Side-chain substitutions in a minibinder against a Gemmatimonadota single-stranded DNA-binding protein

The target was a single-stranded DNA-binding protein from Gemmatimonadota, a member of a family that coats and protects exposed DNA strands.

Target sequence: MSRSVNKIILVGHAGRDPEVRETQSGSKVASLSLATNHRVGTGDDAEERTEWHRLTLWNRLALFAEEYVRKGDRVYVEGRLEYDAYERDGVTIPTAEVHVRELVLLSPPKAQESEVAA

The site combined strand residues I9, V11, R74, Y76, E78, E102, V104 and L105 with the loop from L106 to P109, giving a largely hydrophobic surface with a few charges.

The 70-residue starting binder: SALEDFLRRAERIFRKYMKKDDAREIMRMLRVIAEVGSEEDARDFARDIFEDYGKNGNERMLREGEELFR

Here is the predicted structure of the unmutated complex.
């Protein structure tokens, strides 16, 4: 039986500050929205499109996001794509989420101290 | 190739001006982007890193990086 591959890689901007909560089992979970842009079409008439991704982070990653990730921050994400659904007004609405395995905050590092005299 | 030359030159500059672990992580991400995306995606990612670092006071890094994006 062959193994499956499920991997998603995103670089984009956080759409809002993370929402963090605790489950009954004591696990931390964070929800984060991420915007990516891409061009549709070719040449000078290509249009820019924005896709919004729902990210789910657990435990250590959730705490990292809560502490360090803010609306507008640029992030690199690796994870897996998972599908779910919910009901609204009797209609089943399919959803997609990225369950994050790795998140790197790409905000600029603090300026290093420089020697004042020169 | 042009892409491989770009990645190698970028890595040299990142390692020169950044902490070892940071440079390694950035290069890992950059190589993934180069593999699964386009060359333009990789160059844009790297350019953002160079510009962010230069804005935070590393003018020498920014100046050395300018050659990569001509």
């Amino acid at each position: 039986m062959s193994r499956s591959v499920n991997k998603i890689i995103l670089v984009g901007h956080a759409g809002r500050d993370p929402e963090v909560r605790e489950t009954q089992s004591g696990s931390k979970v964070a929800s984060l929205s991420l915007a990516t842009n891409h061009r549709v079409g070719t040449g000078d008439d290509a249009e820019e499109r924005t896709e919004w991704h729902r990210l789910t982070l657990w435990n250590r990653l959730a705490l990292f996001a809560e502490e360090y990730v803010r609306k507008g921050d640029r992030v690199y994400v690796e994870g897996r794509l998972e599908y779910d659904a919910y009901e609204r007004d009797g209609v089943t609405i399919p959803t997609a989420e990225v369950h994050v395995r790795e998140l790197v905050l790409l905000s600029p590092p603090k300026a290093q101290e420089s020697e004042v005299a020169a | 190739s042009a892409l491989e030359d770009f990645l190698r030159r970028a890595e040299r500059i990142f390692r020169k001006y950044m902490k070892k672990d940071d440079a390694r992580e950035i290069m890992r991400m950059l190589r993934v982007i180069a593999e699964v995306g386009s060359e333009e995606d990789a160059r844009d990612f790297a350019r953002d890193i160079f510009e962010d670092y230069g804005k935070n006071g590393n003018e020498r890094m920014l100046r050395e990086g300018e050659e990569l994006f001509r």

On binder helix 2, M29, V32, I33 and V36 together covered target I9, Y76, V104 and L106, while R28 formed salt bridges with target E78 and E102. Helix 3 met target V11, R74 and the loop.

All structures and binding outcomes here were computational estimates, and none was measured. Each step was compared with the parent sequence, meaning the best design up to that point.

1. Y53I gave a predicted loss. The tyrosine on binder helix 3 had rested against target P109, and with isoleucine the binder could not be placed reliably. Aromatic rings stack well on proline, which may be what the branched side chain failed to replace.

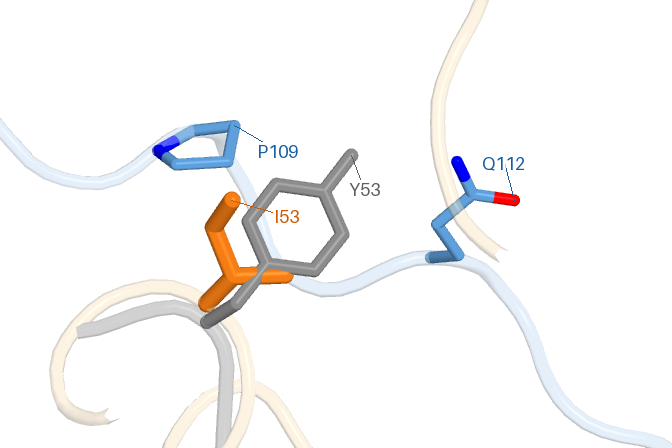
Y53I overlaid on the parent's pose near target P109 and Q112, with the old side chain gray, the new one orange and target residues blue. Each close-up shows one of several predicted models, with close polar atoms joined by dashes; the text follows the consensus of the predictions, so the two can differ.

2. F45T, also on helix 3, made a poorer predicted binder. Phenylalanine had packed against target V11 and L106, whereas the variant had no trustworthy binding orientation. A small, polar threonine was probably a poor partner for those aliphatic residues.

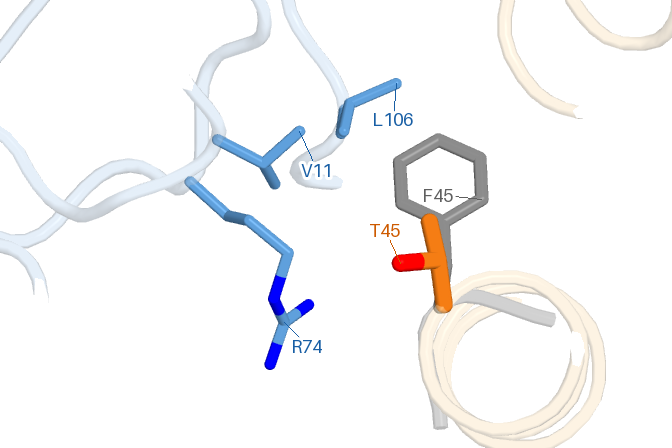
F45T beside target V11, R74 and L106.

3. E25L on helix 2 was a predicted loss. The glutamate had touched target V104 while sitting near the like charge of target E102. Leucine might have seemed a better match for both, but the model found no dependable placement, and the contacts did not explain why.

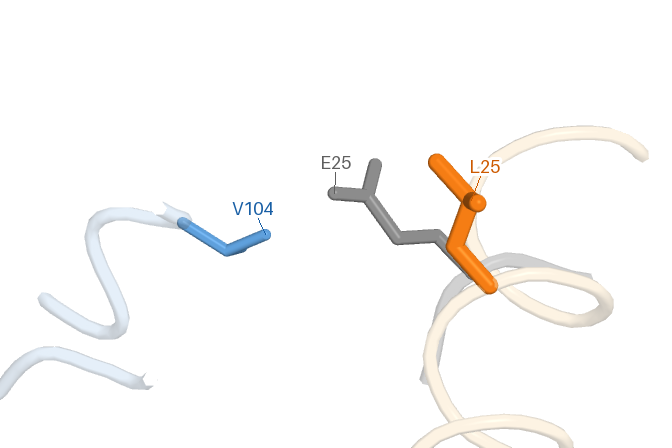
E25L superimposed on the parent's pose, with target V104.

4. F45I produced a predicted gain and was carried forward. Isoleucine kept target V11 but gave up L106. Binder Y53 picked up target P108, while binder M29 and V32 lost target V104 and I9, respectively. A side chain more compact than phenylalanine, yet fully hydrophobic unlike threonine, may have let the helices settle more favorably.

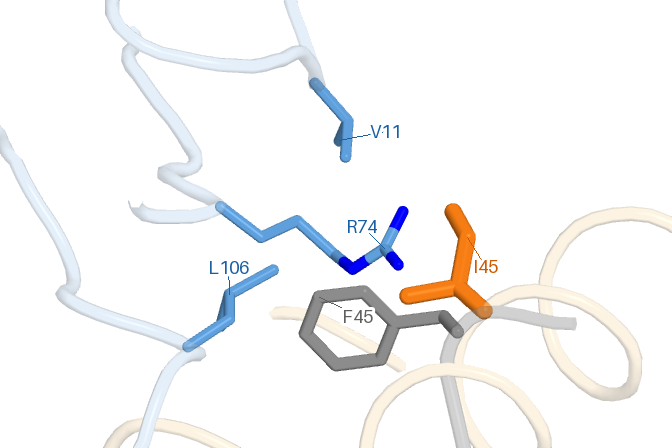
F45I with target V11, R74 and L106.

5. I45A caused a large predicted loss. Isoleucine had packed against target V11, and alanine left the binder's position uncertain. A lone methyl group was presumably too short to fill this space.

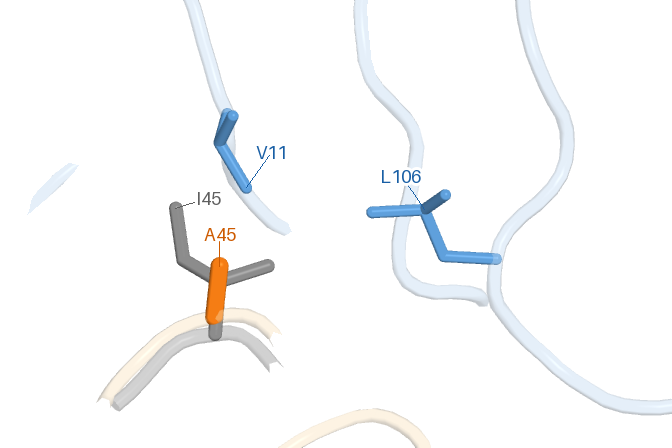
I45A laid over the parent's pose near target V11 and L106.

6. D22R made a far better predicted binder and joined the parent sequence. The aspartate on helix 2 had no consistent target contact, whereas arginine hydrogen-bonded to the backbone of target L105, L106 and S107. Its length and hydrogen-bond donors suited an exposed backbone, although removing the aspartate could also have helped.

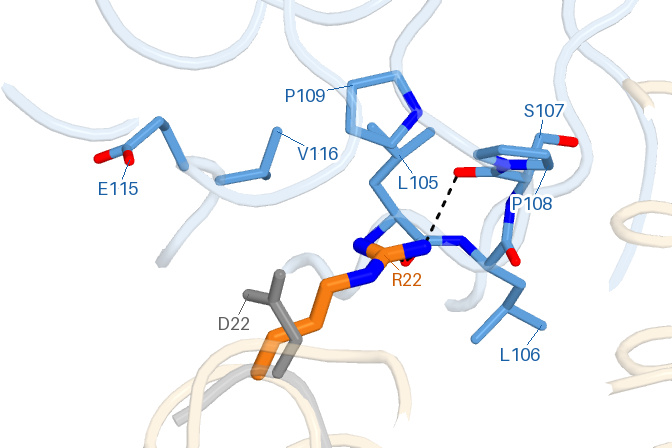
D22R alongside target L105 through P109, E115 and V116.

7. R22L left predicted binding about the same, so arginine stayed. Leucine lost the backbone hydrogen bonds and only grazed target V104 and L105. Meanwhile, binder I26 met target L106, binder Y53 met target S107, and binder N56 hydrogen-bonded to the backbone of target P109. Either these contacts compensated, or much of the previous gain had come from removing aspartate.

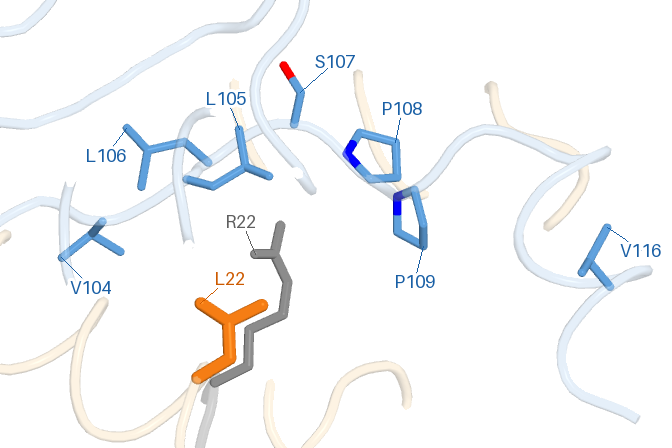
R22L alongside target V104 through P109 and V116.

8. M29A brought a predicted gain and was kept. Methionine on helix 2 had touched target Y76 and L106, while alanine touched only Y76. Binder I26 now reached target L106 and binder V32 reached target Y76, although binder R22 lost its hydrogen bond to target L106. Removing bulk plausibly let neighboring side chains close onto the surface.

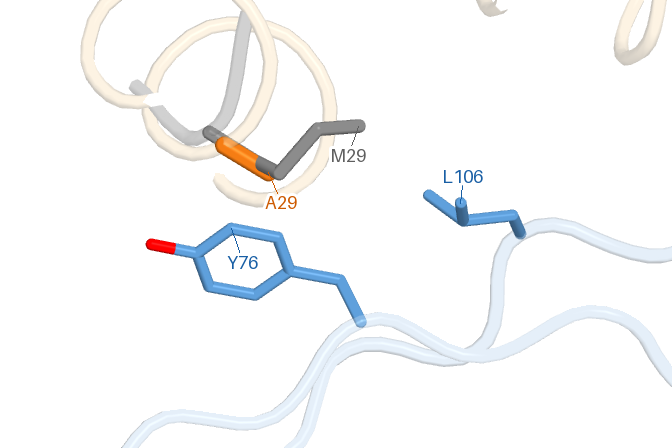
M29A next to target Y76 and L106.

9. E25D was neutral in the prediction and was not adopted. Both acids lay against target V104, so the extra methylene of glutamate appeared dispensable.

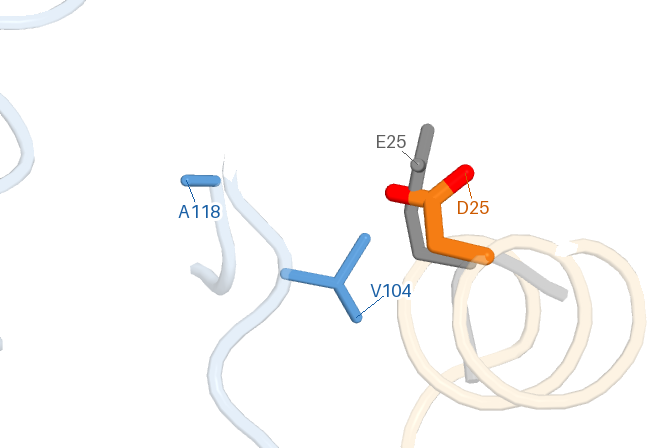
E25D with target V104 and A118.

10. K16E made little predicted difference, and lysine remained. Neither residue on binder helix 1 held a steady contact with the target, which probably explained why reversing the charge was tolerated.

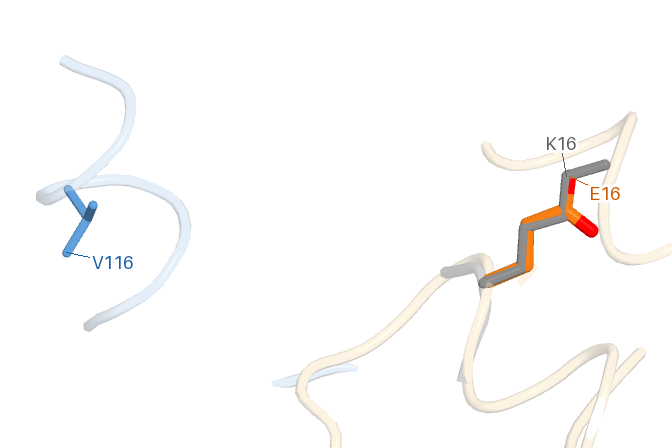
K16E shown with target V116.

11. Y53I, now in the updated parent sequence, gave a large predicted loss. Isoleucine still touched target P108, as tyrosine had. However, binder R22 lost target P109 and binder I26 lost target L106, while binder V32 gained target I9. Together with step 1, this suggested that the ring supported the fit against the loop in a way isoleucine could not.

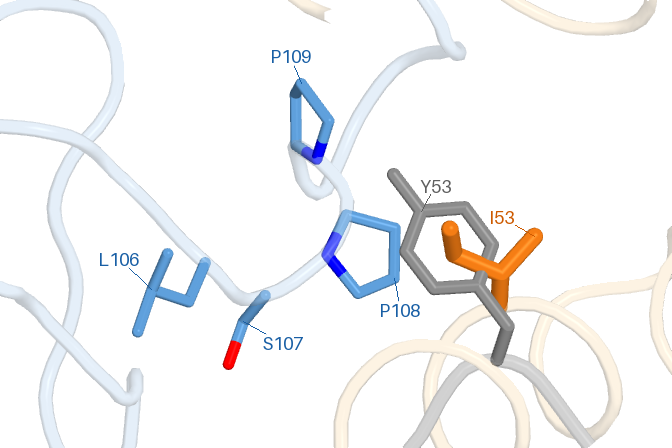
Y53I beside target L106, S107, P108 and P109.

12. I45V was about level with the parent sequence in predicted binding, and isoleucine was retained. Packing against target V11 gave way to light contact with V11 and L106, and binder I26 lost target L106. Valine resembles threonine in shape, so its tolerance pointed to a preference for nonpolar chemistry, although the two were tried in different parents.

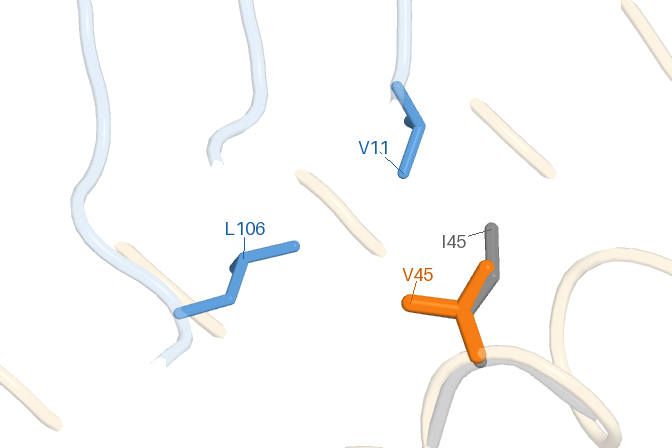
I45V near target V11 and L106.

13. I33P yielded a poorer predicted binder. Isoleucine on helix 2 had spanned target V11 and Y76, and proline kept only Y76. Binder I26 also lost target L106, while binder V32 gained target I9. Proline lacks the backbone NH needed for helical hydrogen bonding and may have distorted the helix.

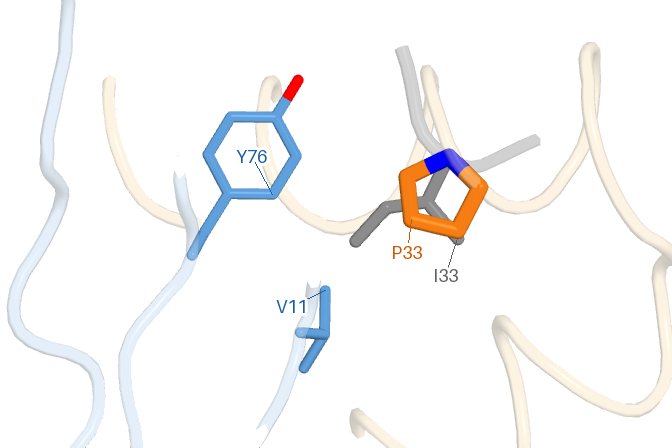
I33P facing target V11 and Y76.

14. I33V had no appreciable predicted effect and was set aside. Like proline, valine kept target Y76 and lost V11, with binder V32 gaining target I9. This time binder I26 stayed on target L106. The proline penalty therefore seemed more related to helix geometry than to the missing V11 contact.

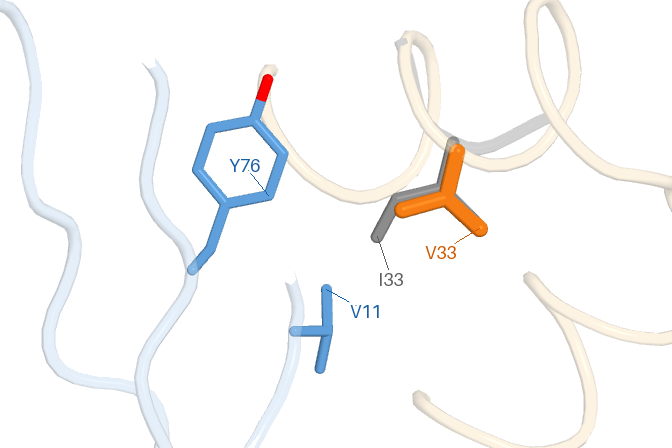
I33V facing target V11 and Y76.

15. D48K on helix 3 left predicted binding essentially unchanged, and aspartate stayed. Lysine gave up the salt bridge to target R74 but still packed against it, and binder I45 lost target V11. Tolerance of the opposite charge implied that this bridge contributed little.

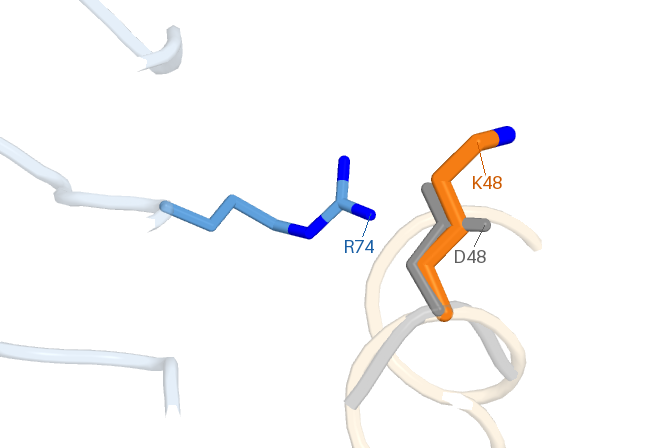
D48K beside target R74.

16. D48Y was neither a predicted gain nor a loss, so the parent sequence stood. Tyrosine lay against target R74 without the salt bridge. Binder I26 lost target L106, and binder E25 approached the like-charged target E102. The position evidently had room for a ring but drew no net benefit from it.

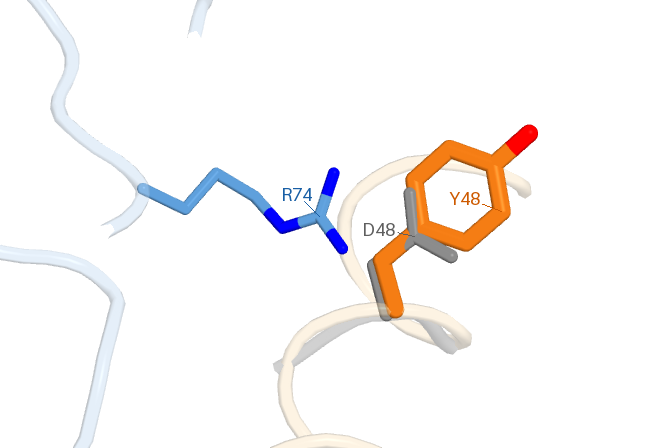
D48Y beside target R74.

17. A29F made a far poorer predicted binder. Phenylalanine kept target Y76 and added L106, and binder R22 regained its hydrogen bond to the target L106 backbone. Yet binder V32 came off target Y76, and binder I33 came off target V11. The ring probably propped helix 2 away from the sheet, consistent with alanine outperforming methionine.

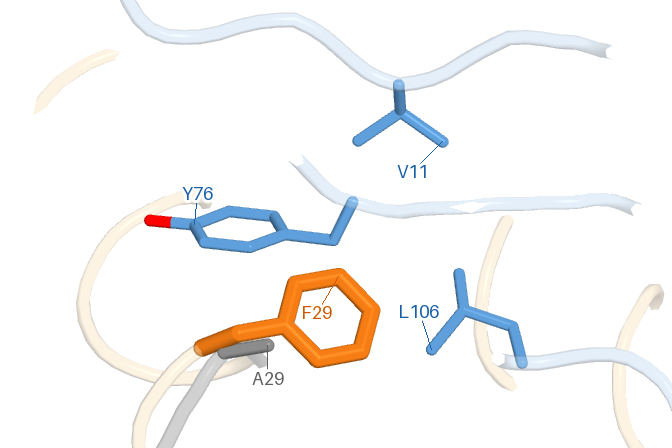
A29F next to target Y76 and L106.

18. D48Q gave a comparable predicted binder and was not carried forward. Glutamine still packed against target R74 and replaced the salt bridge with a hydrogen bond. Binder I45 lost target V11, and binder E25 moved near the negative charge of target E102. Once more, the chemistry at binder position 48 seemed to matter little.

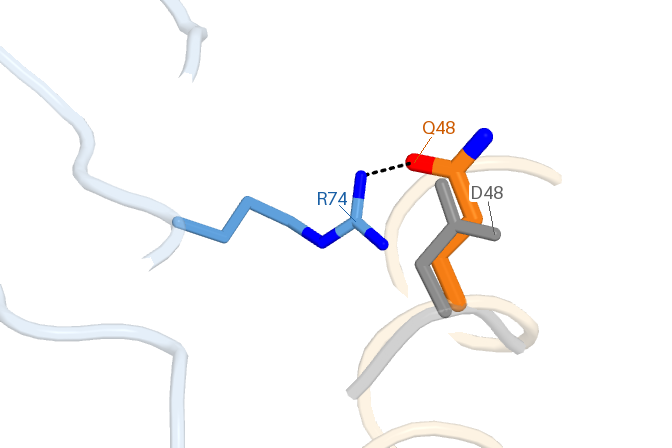
D48Q beside target R74.

The best design overall was D22R+M29A+F45I, a far better predicted binder than the start, with a confidently modelled interface.

Final sequence: SALEDFLRRAERIFRKYMKKDRAREIMRALRVIAEVGSEEDARDIARDIFEDYGKNGNERMLREGEELFR

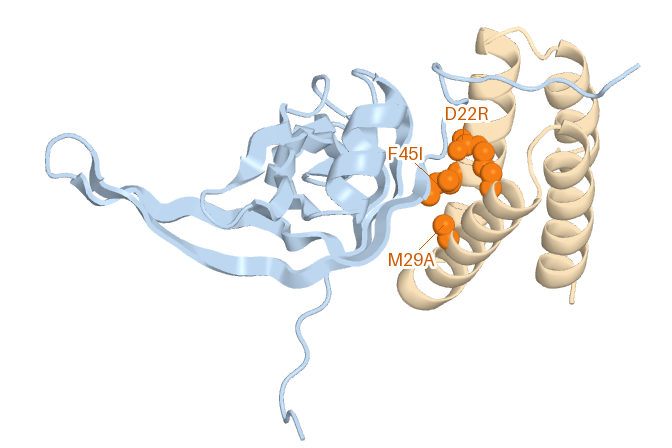
The final complex, with the target pale blue, the binder pale orange and the side chains of D22R+M29A+F45I as orange spheres.

The predictions favored close hydrophobic packing across the target's I9, V11, Y76 and L106, supplied by binder I26, A29, V32, I33, V36, I45 and I49. Binder position 29 did best when small, and positions 33 and 45 suited isoleucine or valine. At the target's proline-containing loop, they favored tyrosine at binder position 53, and either arginine or leucine over aspartate at 22. Either acid served at binder position 25. Binder R28 paired with target E102, and binder D48 and D52 with target R74, although 48 accepted varied chemistry and the other two were never substituted.

The binder choices to avoid, by these predictions, were bulk at 29, proline at 33, alanine or threonine at 45, isoleucine at 53 and leucine at 25. A side chain's effect on its neighbors' packing appeared to matter as much as its own contacts.